Scientist: The target is a MarR family transcriptional regulator from Actinomycetes, possibly just one domain of it. Its sequence is: MADHGWTQTSTLTKLQQLIDLSAAAPAAVARREGLSTSELHALRHLAVGPVGPVELARRLGVTTAASSGVVDRLVSHGHVVRRPHAADGRRTEVVLTESGRTEMLRMLAPMFAGLAAMDSALSPADRAVVDRYLDGALAAVRAIT

The starting antibody Fv, numbered sequentially along each chain, is: VH: QVQLVQSGAEVKKPGESVKVSCKASGYDFTEYEMHWVRQAPGQGLEWMGWINPSSGRTQYNEKFKGRVTITADKSTSTAYMELSSLRSEDTAVYYCARWSLSSDYWGQGTTVTVSS VL: DIQMTQSPSSLSASVGDRVTITCKASQNVYGLLAWYQQKPGKAPKLLISSFGKLQSGVPSRFSGSGSGTDFTLTISSLQPEDFATYFCQQNYDYPTTFGQGTKVEIK

Where is the site?

Colleague: It is mostly helical, covering V75 to H77 and a stretch from E98 to A113, with neighbouring loops and strand residues such as V81 and R83. Nothing here is measured in a lab: the structures are predicted, and each effect is judged by how a model rates the interface.

Scientist: Take light Y30->D/Y92->D. Light Y30 lies against target A109, P110 and A113, and light Y92 against P110. What happens?

Colleague: The pair is predicted to destabilize the complex severely, and the model cannot place the antibody with confidence. Carboxylates probably make poor cover for a nonpolar patch of alanine and proline, though neither edit can be blamed individually.

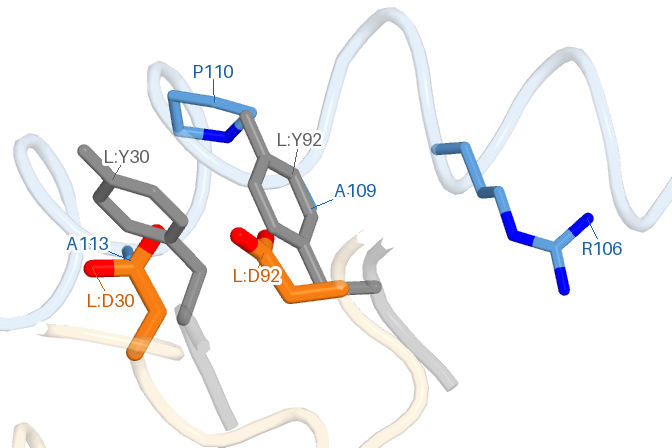
Light Y30->D/Y92->D, laid onto the earlier pose near target R106, A109, P110 and A113, with old side chains gray, new ones orange and target residues blue. Each close-up shows one of several predicted models, with close polar atoms joined by dashes; a bond that most other predictions lack is treated as absent in the text.

Scientist: What about heavy T30->S? That threonine only grazes target V81 and T97.

Colleague: The score is essentially level, so the starting design remains the incumbent. Serine makes no steady target contact, and the backbone hydrogen bond from light N91 to target R106 drops out. The threonine's methyl group apparently contributes little.

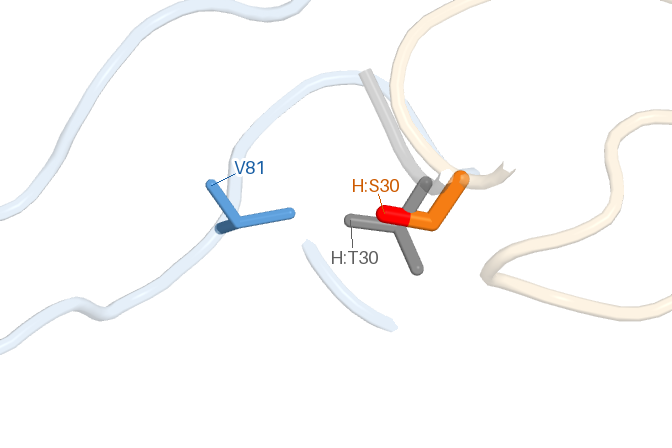
Heavy T30->S beside target V81.

Scientist: Consider heavy E31->K with light F51->M. The glutamate has a salt bridge to target R83 and a backbone hydrogen bond to E98, while the phenylalanine rests on L105.

Colleague: That variant is far inferior by the score and has no reliable pose. Lysine would bring a positive charge toward target R83, a plausible source of repulsion, but losing the aromatic ring could also matter.

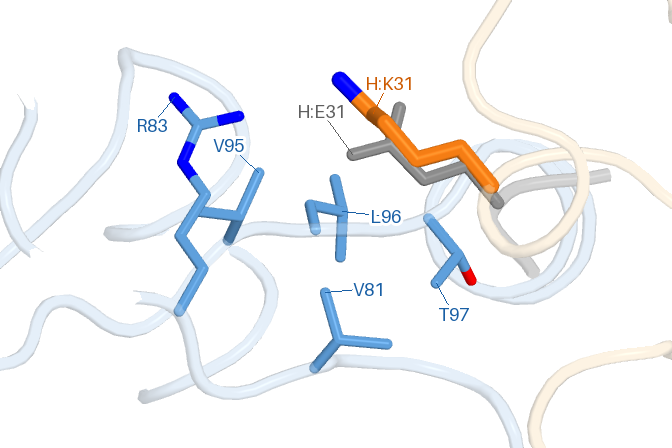
Heavy E31->K near target V81, R83, V95, L96 and T97.

Scientist: Light Y94 lies along target R106 and hydrogen-bonds to it. How does Y94->D fare?

Colleague: It is expected to make little difference and is not kept. The aspartate forms a salt bridge with target R106, and light N91 gains a hydrogen bond to that arginine. These may simply offset the lost ring contact.

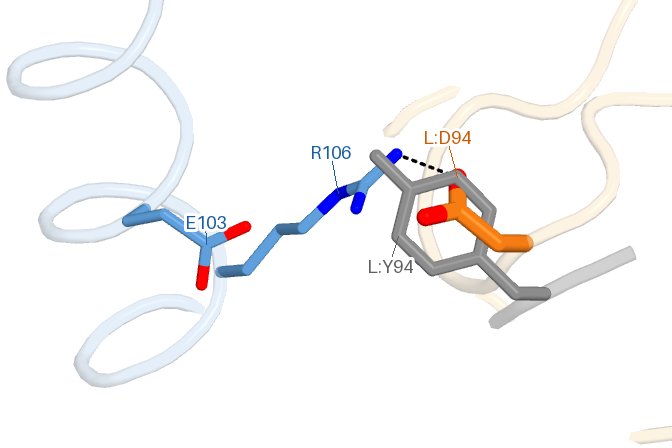
Light Y94->D with target E103 and R106.

Scientist: And heavy E31->M, at the glutamate that pairs with target R83 and bonds to the E98 backbone?

Colleague: The modelled interface improves, and this becomes the incumbent. Methionine keeps the backbone bond and settles against target T97. The salt bridge is therefore dispensable. An exposed ion pair competes with water, and a flexible nonpolar side chain may gain more by covering this surface.

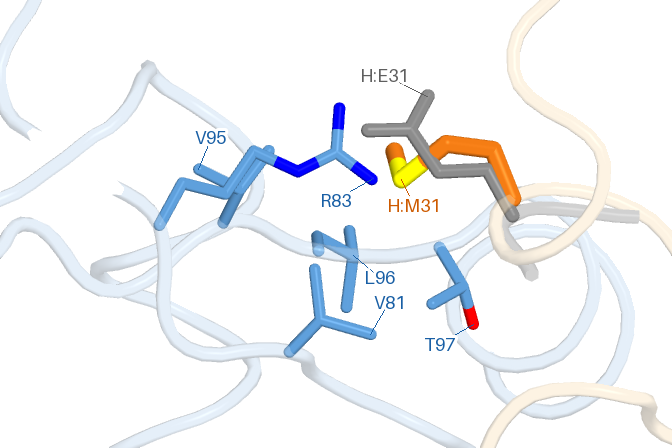
Heavy E31->M among target V81, R83, V95, L96 and T97.

Scientist: In the incumbent, light L32 touches target L105, R106 and A109. Light Y92 touches P110 and bonds through its backbone to R106. What does L32->Y/Y92->Q do?

Colleague: It is expected to hurt badly, and no trustworthy pose emerges. Tyrosine may crowd the leucine's space or bury a hydroxyl, while glutamine offers target P110 less nonpolar surface. The pair does not separate those explanations.

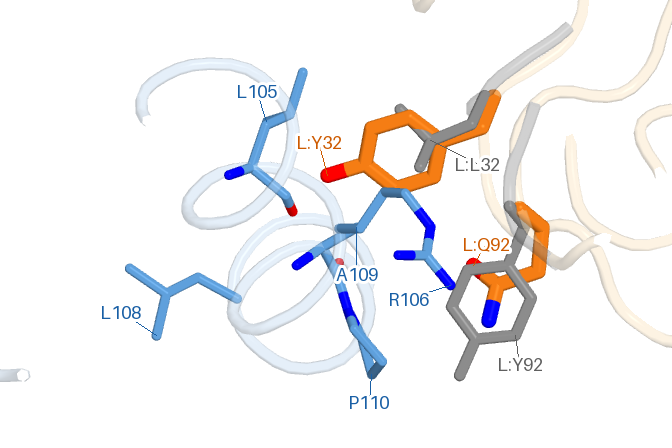
Light L32->Y/Y92->Q, laid onto the earlier pose beside target L105, R106, L108, A109 and P110.

Scientist: How about heavy D28->S with light Y92->W? The aspartate just brushes target R83, and the tyrosine has those P110 and R106 contacts.

Colleague: The modelled interface is about as good as before, so the incumbent stays. Serine has no lasting target contact. Tryptophan keeps the backbone bond and covers both target R106 and P110, while light F51 shifts from L105 to A113. Light 92 seems able to hold a larger ring.

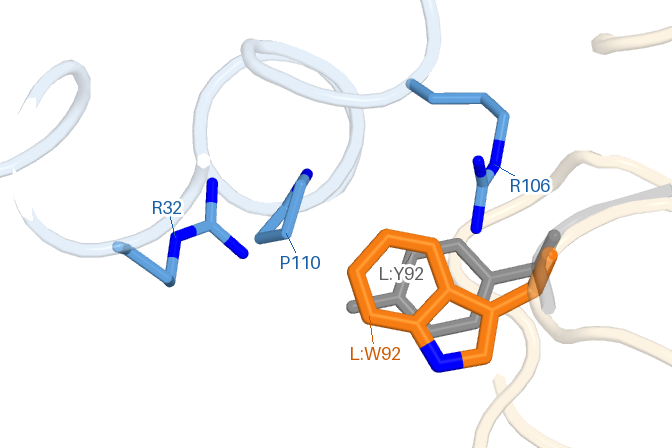
Light Y92->W with target R32, R106 and P110.

Scientist: Suppose light L32->W comes alone, replacing the leucine against target L105, R106 and A109.

Colleague: It is expected to reduce affinity. Tryptophan touches target T102, L105 and R106 but leaves A109. Heavy L101 picks up T102, and light F51 loses L105. The bulky indole probably fits this part of the helix less well.

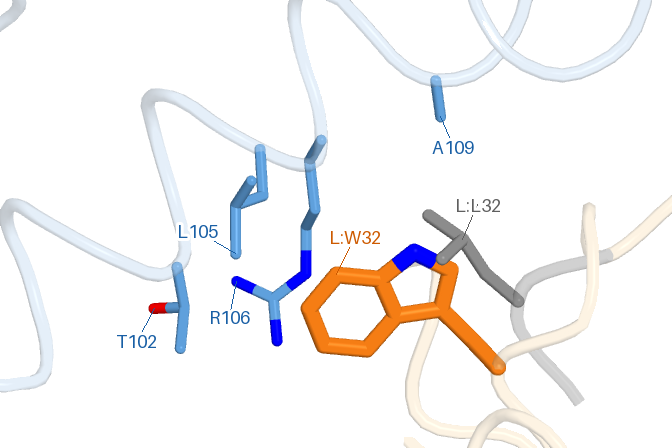
Light L32->W against target T102, L105, R106 and A109.

Scientist: And light L32->N, at that same leucine?

Colleague: The modelled interface deteriorates sharply, leaving the antibody's placement uncertain. Asparagine is close to leucine in size, which points to polarity as the problem. Its amide would give up water for a largely nonpolar surface.

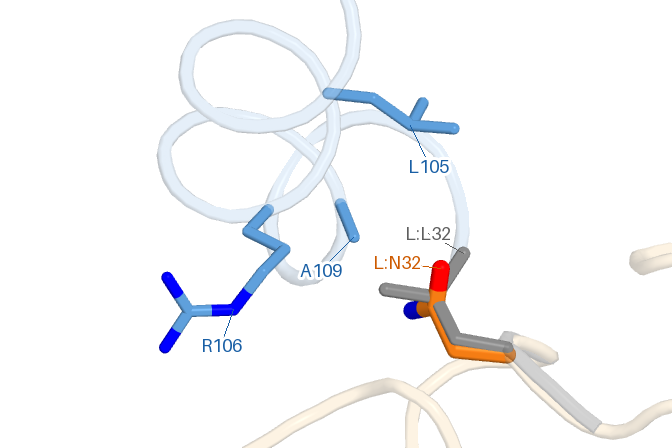
Light L32->N, laid onto the earlier pose by target L105, R106 and A109.

Scientist: Light Y30 covers target A109, P110 and A113. What comes of Y30->F?

Colleague: The prediction hardly moves, and the tyrosine stays. Phenylalanine covers the same residues, suggesting that the ring does the work and the hydroxyl adds little.

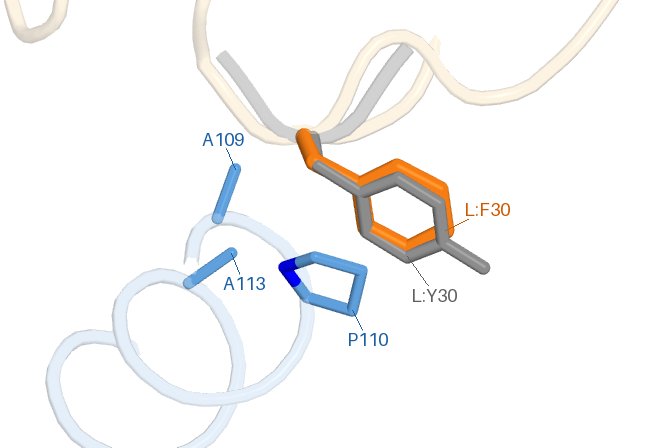
Light Y30->F over target A109, P110 and A113.

Scientist: Take heavy S54->P with light L32->F. The serine skims target G78 and V81, and the leucine meets L105, R106 and A109.

Colleague: They tie with the incumbent and are not carried forward. Proline rests on target V81. Phenylalanine holds L105 and R106 without A109, light Y92 adds contact with R106, and light F51 leaves L105. A nonpolar ring smaller than tryptophan's may be tolerable at light 32, although the proline could mask a cost.

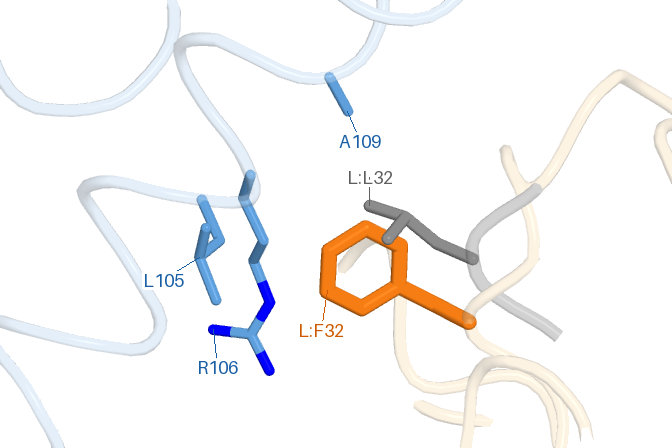
Light L32->F next to target L105, R106 and A109.

Scientist: What about heavy E33->Q/N52->I? The glutamate touches and hydrogen-bonds to target S99. The asparagine sits against G78 and bonds to its backbone.

Colleague: Together they are predicted to stabilize the complex, and both join heavy M31 in the incumbent. Glutamine hydrogen-bonds to target S99 and E103, while isoleucine covers G78 and S99. Hydrogen bonds also appear from the heavy M31 backbone to target S99, heavy R57 to H77, and light Y94 to E103, while heavy L101 loses its backbone bond to E98.

Heavy E33 lies close to target E103 in the starting design, so the amide may turn repulsion into attraction. Isoleucine may contribute as well, and the credit cannot be divided.

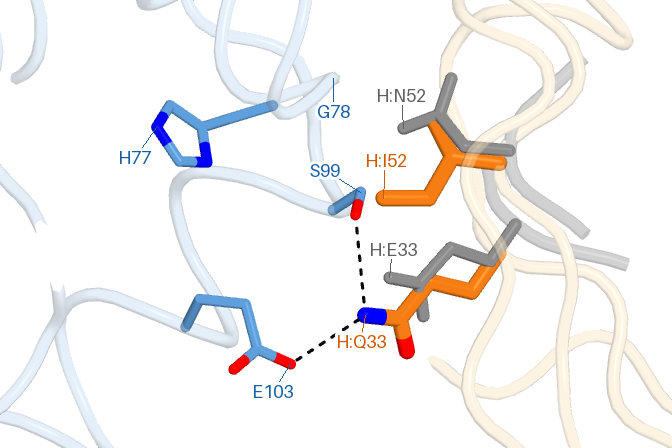
Heavy E33->Q/N52->I with target H77, G78, S99 and E103.

Scientist: Light Y94 now bonds to target E103 and lies against both E103 and R106. How does Y94->R compare?

Colleague: Predicted affinity is about unchanged, so tyrosine remains. Arginine makes a salt bridge with target E103 but sits near the positive R106, and heavy I52 loses contact with S99. With opposite charges side by side on the target, attraction to one may be offset by repulsion from the other.

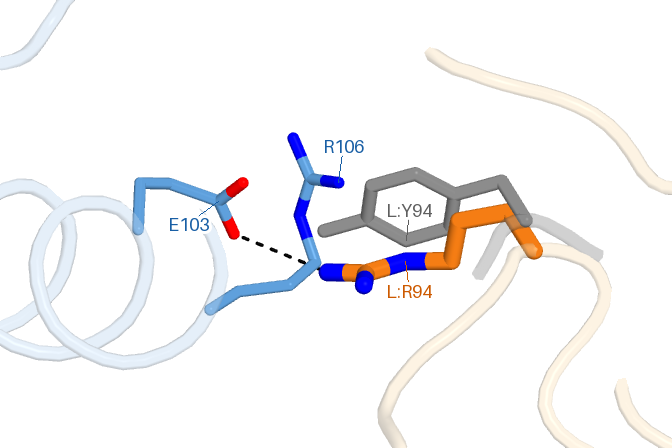
Light Y94->R near target E103 and R106.

Scientist: Consider heavy I52->L/R57->Q. The isoleucine touches target G78 and S99. The arginine lies against H77 and hydrogen-bonds to it, backbone included.

Colleague: That is predicted to destabilize the complex substantially. Leucine retains the G78 and S99 contacts. Glutamine still touches target H77 but bonds to the G78 backbone instead, and heavy L101 loses target R101. The missing H77 bonds are the likelier cause, though leucine's different branching cannot be excluded.

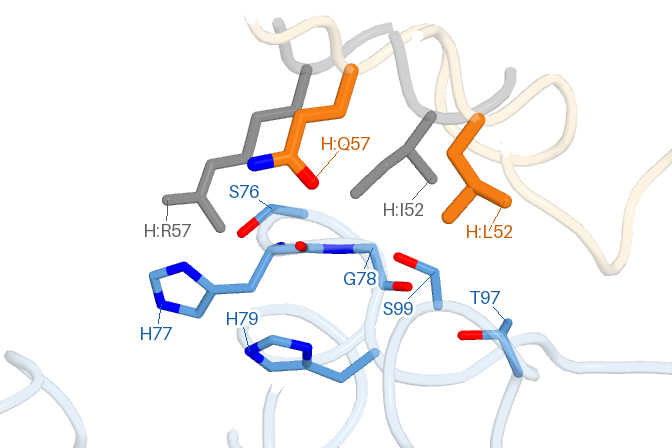
Heavy I52->L/R57->Q around target S76, H77, G78, H79, T97 and S99.

Scientist: Heavy T30 has only a glancing contact with target T97 at this point. What does T30->I do?

Colleague: It is superior by the score and becomes the incumbent. Isoleucine itself only brushes target V81 and R83, but neighbouring heavy M31 now rests on V81. The benefit may be indirect, through better seating of the loop, since the isoleucine's own contacts explain little.

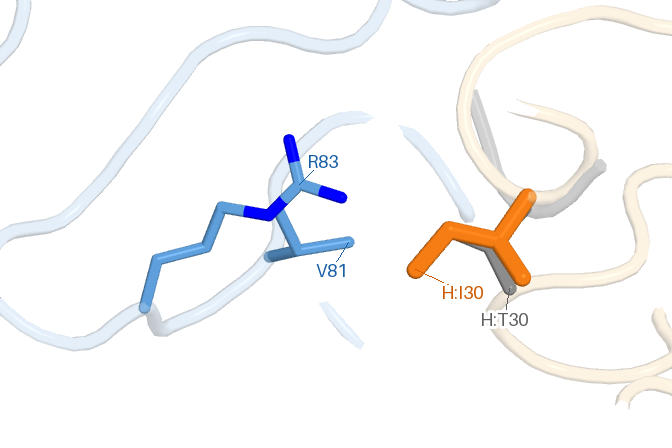
Heavy T30->I beside target V81 and R83.

Scientist: And light Y30->S, at the tyrosine over target A109, P110 and A113?

Colleague: It is expected to hurt and is set aside. Serine reaches A109 and P110 but not A113. Elsewhere, heavy M31 loses target V81, heavy Q33 loses its bond to S99, and light Y94 no longer lies against E103. Since phenylalanine is tolerated, the ring probably both covers the patch and steadies the whole pose.

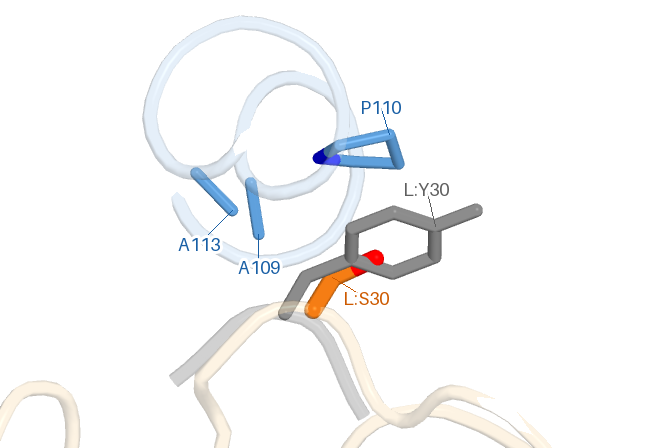
Light Y30->S by target A109, P110 and A113.

Scientist: Which design comes out best overall?

Colleague: The one with heavy T30->I/E31->M/E33->Q/N52->I and the original light chain. It is far superior to the start by the score, though its predicted interface is only moderately confident. Its sequence is: VH: QVQLVQSGAEVKKPGESVKVSCKASGYDFIMYQMHWVRQAPGQGLEWMGWIIPSSGRTQYNEKFKGRVTITADKSTSTAYMELSSLRSEDTAVYYCARWSLSSDYWGQGTTVTVSS VL: DIQMTQSPSSLSASVGDRVTITCKASQNVYGLLAWYQQKPGKAPKLLISSFGKLQSGVPSRFSGSGSGTDFTLTISSLQPEDFATYFCQQNYDYPTTFGQGTKVEIK

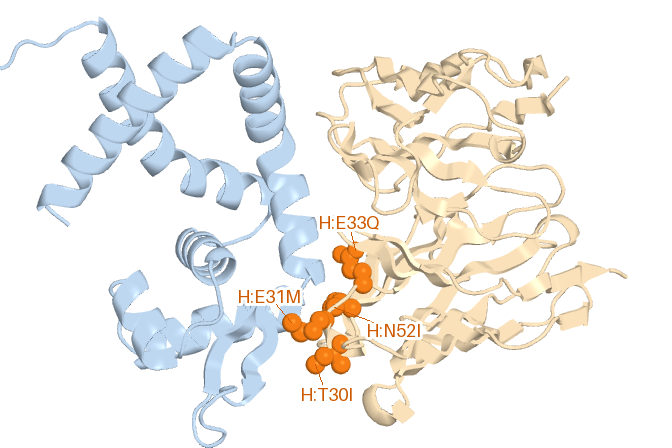
The whole final complex, with the target pale blue, the binder pale orange and side chains that differ from the start as orange spheres.

Scientist: So what does this target want from a binder?

Colleague: The predictions favor nonpolar cover at both ends of the site, with hydrogen bonds between. On the heavy chain, they favor M31 over target V81, R83 and T97, with I30 beside it and its backbone bonded to E98 and S99. Neutral Q33 facing target S99 and E103 is favored together with I52 over G78, and R57 looks worth keeping against H77.

On the light chain, they favor an aromatic ring at 30 over target A109, P110 and A113, and a moderately sized hydrophobe such as leucine at 32 against L105 and A109. Tyrosine or tryptophan suits light 92 beside target P110. Light 94 tolerates either charge, with no predicted gain.

They argue against serine at light 30 and against asparagine or tryptophan at light 32. Acids over the alanine and proline patch, lysine at heavy 31 and polar replacements at light 92 also look risky, although that evidence comes only from combined edits.